The target is a GIY-YIG domain-containing protein from Flavobacteriaceae: MNFTTYIIYSKTLNRYYVGSTENIDTRLLRHNNGNGSTYTKKANDWVLKWQRDFKTRLEAVSFELLIKRKKSRKYIEYLISTGIQE

The starting antibody Fv, with its heavy (HC) and light (LC) chains each numbered sequentially: VH: EVQLVQSGAEVKKPGASVKVSCKASGYISTDSDAHWVRQAPGQGLEWIGGIFSLVDEIKYRQKFQGRVTMTADTSTSTVYMELSSLRSEDTAVYYCARGLDDDSNPLRLLIKFVWGQGTLVTVSS VL: DVQVTQSPSSLSASVGDRVTITCRSSQSTRSGFGKYYLSWYLHKPGKAPQLLIYEVSNRASGVPDRFSGSGSGTDFTLTISSLQPEDFATYYCMQIYGLTYTFGQGTKVEIK

Predicted complex (target, then binder):
Amino acid sequence: MNFTTYIIYSKTLNRYYVGSTENIDTRLLRHNNGNGSTYTKKANDWVLKWQRDFKTRLEAVSFELLIKRKKSRKYIEYLISTGIQE
Amino acid sequence: EVQLVQSGAEVKKPGASVKVSCKASGYISTDSDAHWVRQAPGQGLEWIGGIFSLVDEIKYRQKFQGRVTMTADTSTSTVYMELSSLRSEDTAVYYCARGLDDDSNPLRLLIKFVWGQGTLVTVSS
Amino acid sequence: DVQVTQSPSSLSASVGDRVTITCRSSQSTRSGFGKYYLSWYLHKPGKAPQLLIYEVSNRASGVPDRFSGSGSGTDFTLTISSLQPEDFATYYCMQIYGLTYTFGQGTKVEIK
């Protein structure tokens, strides 16, 4: 079982959102169906840009909080540049 | 314009350690990444590892894990690579490289570098 | 770790020849911006590596038009349309994935 820290992007809002989840596919659908957070309800065009899997929930949440604390678009875009595996 | 100046050539015995320095002259961003790459005689370029300052991470190529330590001294704009338990196959020219910051395009930190002049490390009995 | 294999390991060519070098990655490494961070470098003895191509196909500043790059997925190509005397060197592809930088083993281009 993996816990995932992720970054999604809305072109409509030109904004990133950072979160963590046990199931990225389900979580992305909830964001795009208006069942996400207060921020993500403002759009329905959220696209996955980056993710990192962890073995524990604590690790994934800790990394999510680290990204949010940076408050840096440069930092987020650097992470996105490091790639999503396919 | 920034220049990287590396410490001088070293001759070492097997089992010893070597520490190579790389000092930046001129402006270099605190977000600039640092890399070490080597080339053994008759061999290709080999990435050893890097310090990724923007994301506060240090990564090493798996074959060097446990033998290499990379550090930075921001007060002197100097990065270091220490390689321990030296073997004859560690004989190589060691290069440092620093990412060039471009606030308008952070992707350039990953691909544009300034390079040091190289440091020859010779490991022989 | 991603493995990167170049072909050929060496080649002999004359000035004016078209030269093609290929690079294959063990896995596709596309970023969240839809980019492959696959670069090509030129390296001559006693000199620092010189960036030729970044992000598969973008020519670095000051690099002549005879150098071009292409590819996608796991397969990438550097082409020199008309080889010049200064182009006899060793060429490397380099792929970035997860903060790991991986060079191909190199292709030595020698005068025929």

All structures and binding outcomes here are computed, not measured.

Step 1 is HC L107S, at a CDR-H3 leucine that rests against target Ser81. Relative to the start, it makes a better predicted binder and becomes the parent. The serine only grazes Ser81, but HC Pro106 now meets target Glu77 and LC Tyr37 hydrogen-bonds to Ser81. A smaller side chain may let these neighbours settle in.

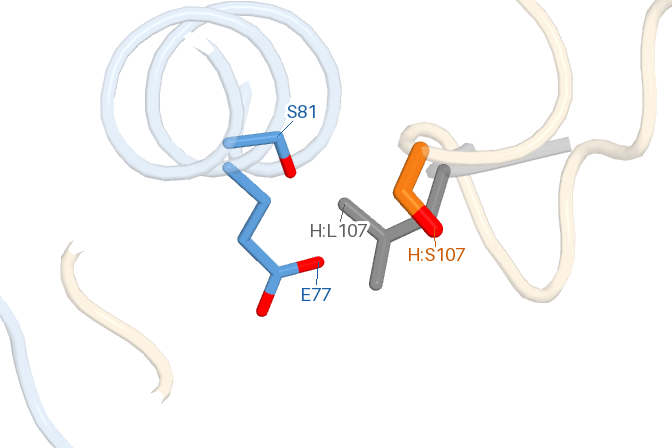
HC L107S beside target Glu77 and Ser81, with the old side chain gray, the new one orange and target residues blue. Throughout, dashed lines are the polar contacts of just the one model drawn; the discussion ignores those that don't recur across predictions.

Step 2, LC S31N/G32S, changes CDR-L1, where Ser31 touches target Ser81 and the Gly32 backbone hydrogen-bonds to target Lys49 and Ile80. Swapping in the pair is expected to leave a far weaker binder. No reliable pose emerges. The loop may need glycine's backbone freedom, though this step cannot separate the two substitutions.

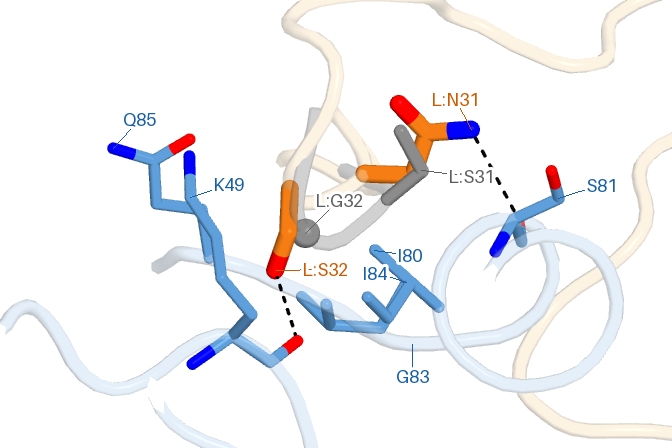
LC S31N/G32S near target Lys49, Ile80 and Ser81.

Step 3 is LC Y37L/L99M. Tyr37 touches and hydrogen-bonds to target Ser81, while Leu99 in CDR-L3 lies against target Thr82. With both introduced, the modelled complex is tighter, and this becomes the parent. Met99 keeps the Thr82 contact, Leu37 only brushes target residues 81 to 83, and HC Asp103 loses a salt bridge to target Lys74. These contacts do not explain the gain.

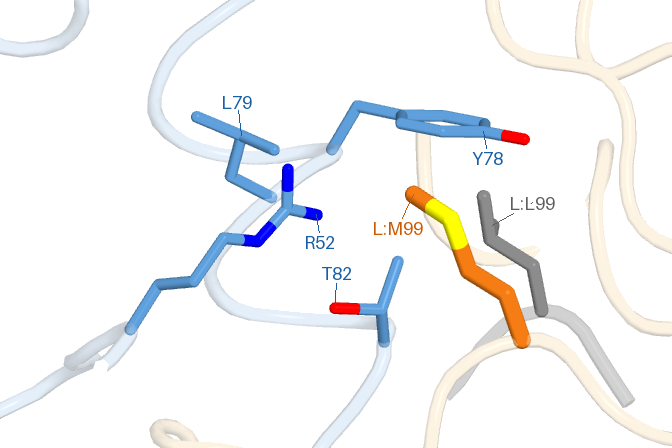
LC L99M near target Tyr78, Leu79 and Thr82.

Step 4, LC M99E, replaces the methionine lying against target Thr82. The computed result is weaker binding. Glutamate still reaches Thr82, so the likely cost is placing a charge where it is partly shielded from water.

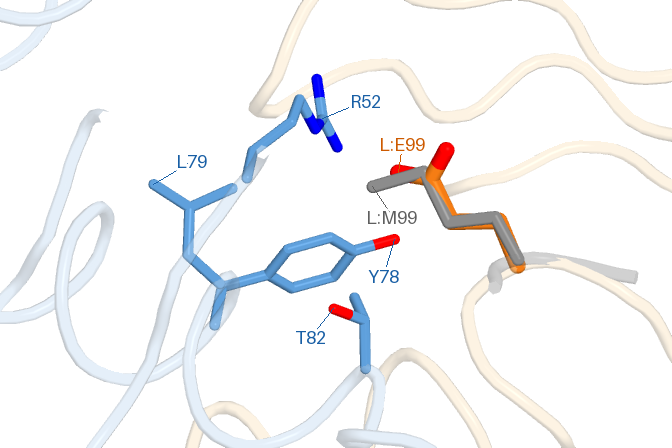
LC M99E near target Tyr78, Leu79 and Thr82.

Step 5 is LC S28P, at a CDR-L1 serine that hydrogen-bonds to target Glu86 through both backbone and side chain. The variant is predicted to bind about as well as the parent, which is kept. Proline has no lasting target contact, and LC Tyr97 loses a hydrogen bond to target Gln85. These bonds to the very end of the target probably contribute little.

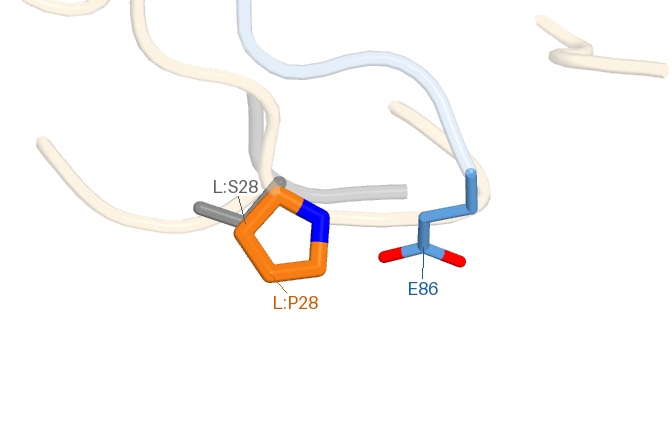
LC S28P beside target Glu86.

Step 6, HC E57Y, replaces a CDR-H2 glutamate that forms a salt bridge with target Arg52. The swap is expected to leave a much weaker binder. Tyrosine lies along Arg52 and hydrogen-bonds to it, but a neutral ring is apparently a poor stand-in for an opposite charge.

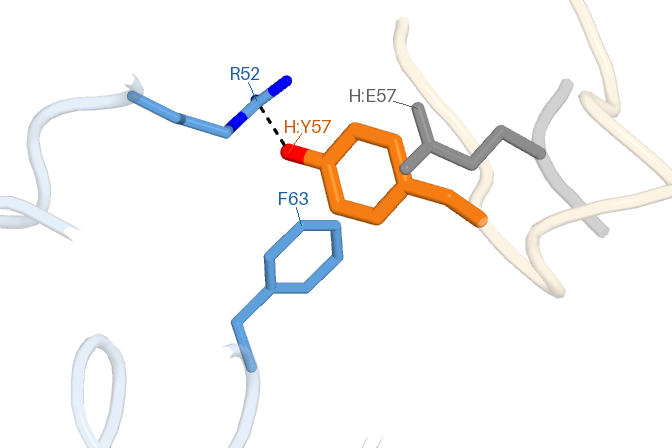
HC E57Y with target Arg52 and Phe63.

Step 7 is HC D101F/LC R30D. Asp101 in CDR-H3 forms a salt bridge with target Lys74. Arg30 in CDR-L1 forms another with target Glu86 and shares a backbone hydrogen bond with target Ile84. When both are introduced, the predicted complex is far weaker, and its geometry is uncertain. Removing Lys74's partner could be responsible, as could putting an acid near Glu86.

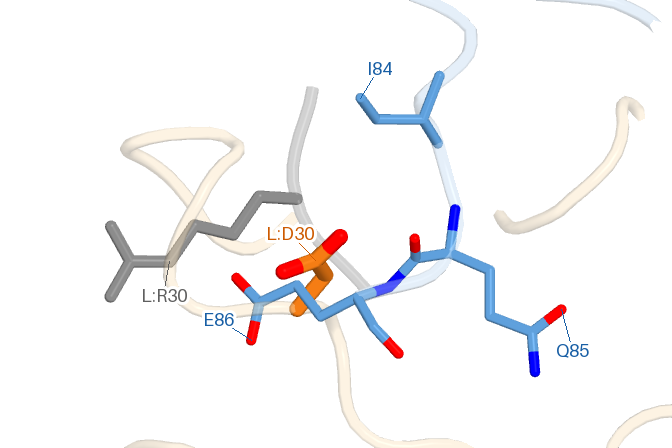
LC R30D, with the variant laid onto the parent's pose, near target Ile84, Gln85 and Glu86.

Step 8, LC S31V, changes only the serine that touches target Ser81. Computed binding is much weaker, and the antibody cannot be placed with confidence. Valine branches close to the backbone and its side chain cannot hydrogen-bond, which may suit this polar contact poorly.

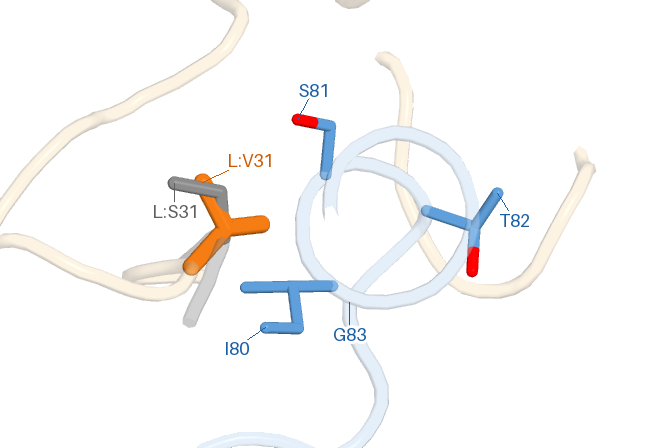
LC S31V beside target Ile80 through Gly83.

Step 9 is LC S31N/G98L. Ser31 sits against target Ser81, and Gly98 in CDR-L3 makes only glancing contact with target Thr82. Relative to the parent, the pair makes a far better predicted binder and is carried forward.

Asn31 keeps the Ser81 contact and adds a hydrogen bond to its backbone. Leu98 bonds backbone to backbone with Thr82 and covers target Gly83 and Gln85. LC Tyr97 shifts from Gln85 to touch Gly83 and bond to the backbone of target Ile84, while LC Arg30 loses its own bond there. Both substitutions plausibly help grip the end of the target's helix, though neither is tested alone. Since Asn31 is accommodated here, G32S becomes the likelier culprit in step 2.

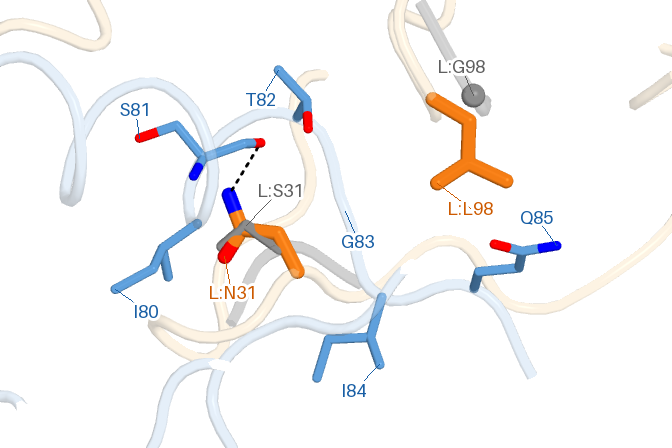
LC S31N/G98L along target Ile80 through Gln85.

Step 10, LC L98W, replaces the leucine that bonds to the target's Thr82 backbone and covers Gly83 and Gln85. Swapping in tryptophan is expected to weaken binding. The backbone bond and Gln85 contact survive, but the ring leaves Gly83 for target Trp50, Gln51 and Arg52. A close fit at the loop may matter more than extra reach.

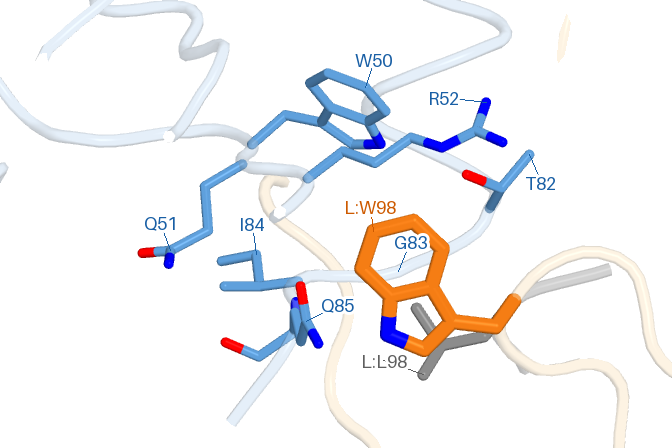
LC L98W with target Trp50 through Arg52 and Thr82 through Gln85.

Step 11 is LC N31V, at the asparagine that hydrogen-bonds to the backbone of target Ser81. With valine introduced, the modelled complex is far weaker and has no dependable pose. This echoes step 8 and suggests that the position needs a polar side chain.

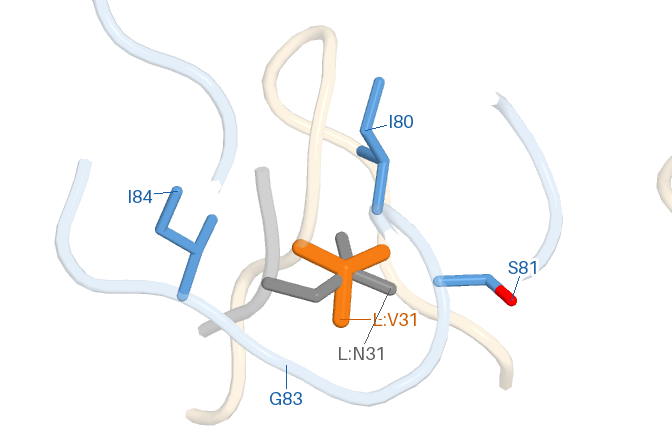
LC N31V near target Ile80, Ser81, Gly83 and Ile84.

Step 12 is HC V55Y/LC L98Q. Val55 in CDR-H2 nestles against target Tyr75, Tyr78 and Leu79, while Leu98 holds target Thr82, Gly83 and Gln85. The calculation gives much weaker binding.

Tyr55 leaves Tyr75 and hydrogen-bonds to target Trp50, Arg52 and Thr82, while Gln98 merely skims target Ile84. HC Asp31 switches from target Lys74 to Lys70, HC Leu54 also loses Lys74, and LC Tyr97 loses Gly83. The antibody seems to shift at the expense of established contacts, and either substitution could contribute.

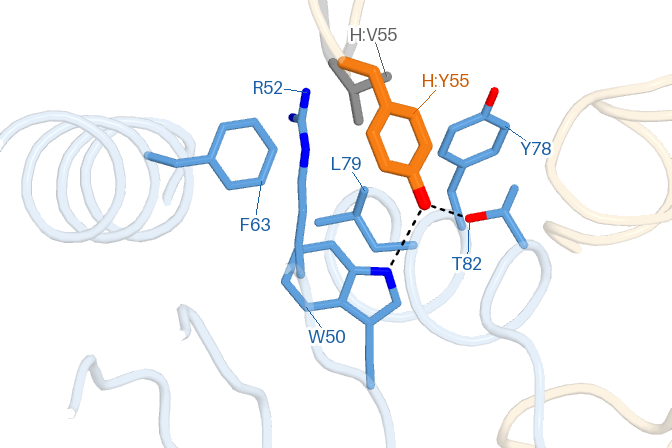
HC V55Y, with the parent laid onto the new pose, near target Trp50, Arg52, Tyr78, Leu79 and Thr82.

Step 13 is HC P106L/LC M99N. Pro106 rests on target Lys74 and Tyr78, and Met99 on target Thr82. Compared with the parent, this is a far poorer predicted binder. Leu106 touches target Glu77 instead, Asn99 adds a hydrogen bond to Thr82, and LC Leu98 picks up target Ile84. The loss may come from giving up proline's rigidity and fit, from making position 99 polar, or from both.

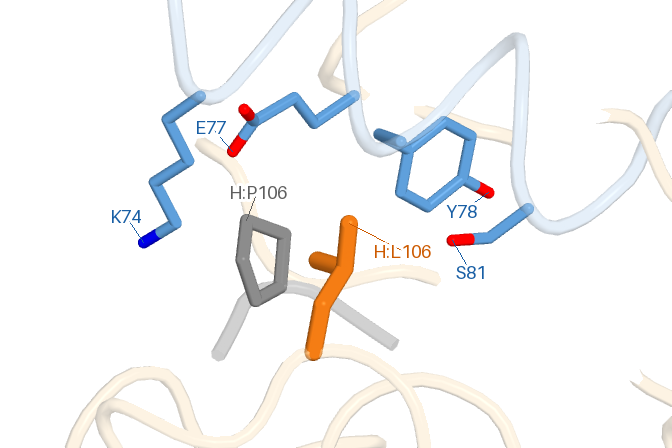
HC P106L with target Lys74, Glu77, Tyr78 and Ser81.

Step 14 is HC F52I/LC N31L. Phe52 in CDR-H2 lightly brushes target Tyr78, and Asn31 bonds to the backbone of target Ser81. These swaps are expected to leave a much weaker binder. There is no trustworthy pose to inspect. Another nonpolar residue at LC 31 fits the pattern seen with valine, although F52I may also hurt.

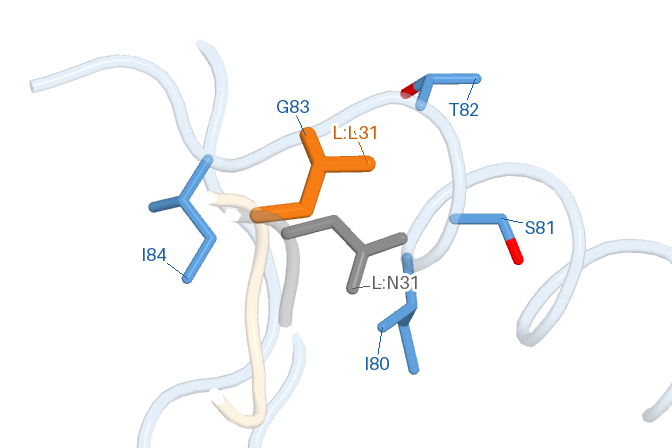
LC N31L, with the variant laid onto the parent's pose, beside target Ile80 through Ile84.

Step 15 is HC V55F/P106D. Val55 contacts target Tyr75, Tyr78 and Leu79, and Pro106 contacts target Lys74 and Tyr78. With both introduced, the predicted complex is far weaker. Phe55 keeps valine's partners and adds target Thr82, and LC Leu98 reaches target Ile84, but Asp106 finds no stable partner. HC Asp31 and Leu54 both lose Lys74, as in step 12. A large ring at 55 may displace its neighbours, though the missing proline could matter just as much.

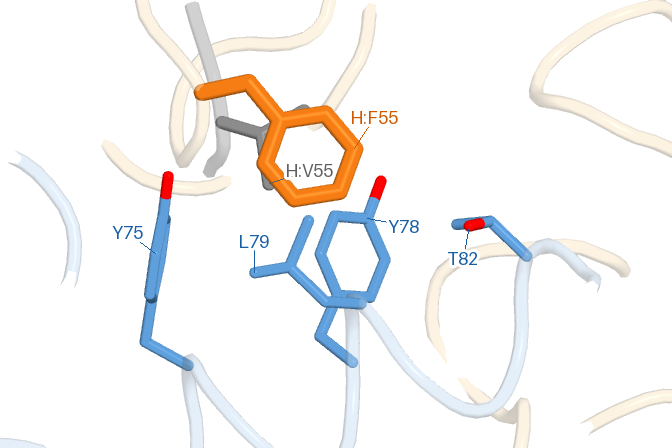
HC V55F with target Tyr75, Tyr78, Leu79 and Thr82.

Step 16, LC L98H, revisits the leucine that engages target Thr82, Gly83 and Gln85. Computed binding is weaker. Histidine keeps all those contacts, and also touches target Ile84 and hydrogen-bonds to its backbone, so the contacts alone do not explain the drop. Taking a polar ring out of water may cost more than the bond repays.

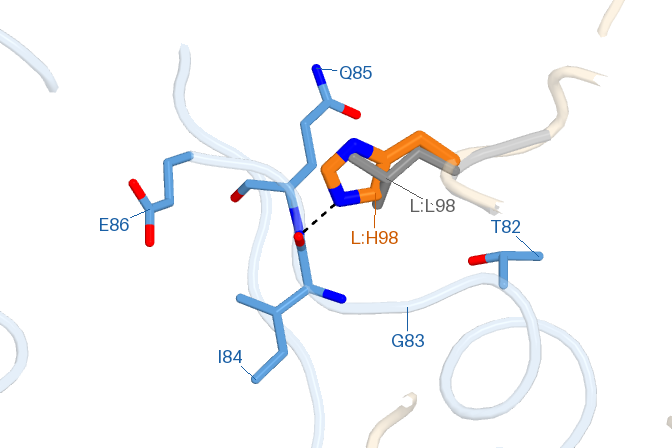
LC L98H along target Thr82 through Glu86.

The best design overall comes from step 9. It carries HC L107S and LC S31N/Y37L/G98L/L99M, has a confidently modelled interface, and is predicted to bind far better than the start: VH: EVQLVQSGAEVKKPGASVKVSCKASGYISTDSDAHWVRQAPGQGLEWIGGIFSLVDEIKYRQKFQGRVTMTADTSTSTVYMELSSLRSEDTAVYYCARGLDDDSNPSRLLIKFVWGQGTLVTVSS VL: DVQVTQSPSSLSASVGDRVTITCRSSQSTRNGFGKYLLSWYLHKPGKAPQLLIYEVSNRASGVPDRFSGSGSGTDFTLTISSLQPEDFATYYCMQIYLMTYTFGQGTKVEIK

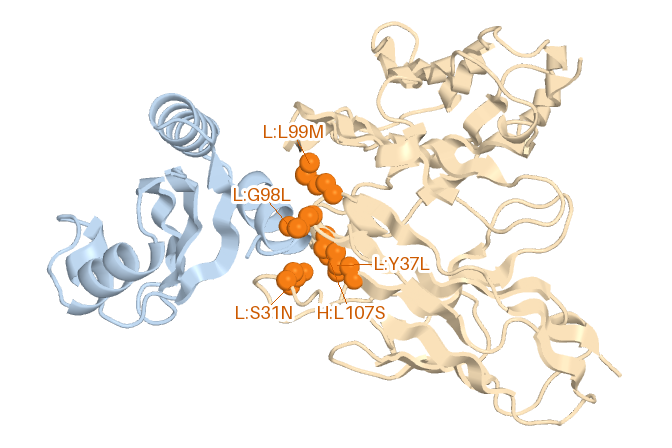
The whole final complex, with the target pale blue, the binder pale orange and side chains that differ from the start as orange spheres.

The predictions favor a binder that covers the target's helix from Lys74 to Thr82 with moderately sized nonpolar side chains and meets nearby positive charges with acids. HC Leu54, Val55, Pro106, Leu109 and Leu110 surround target Tyr78, and HC Asp33 hydrogen-bonds to it. HC Asp31, Asp101 and Asp103 pair with target Lys74 in the final model, and HC Glu57 pairs with target Arg52.

At the end of the helix and the loop beyond, they favor a compact polar residue at LC 31, with asparagine in the best design, followed by Gly32 for backbone hydrogen bonds and Phe33 against the helix. Leucine suits LC 98, methionine at LC 99 does well alongside LC Leu37, and serine is preferred to leucine at HC 107.

They argue against valine at LC 31, tyrosine in place of HC Glu57, an acid at LC 99, and tryptophan or histidine at LC 98. Aromatics at HC 55 and replacements for HC Pro106, HC Asp101 or LC Gly32 also look risky, though that evidence comes only from paired substitutions. Extra contacts from a larger side chain are, on this target, a poor guide to predicted binding.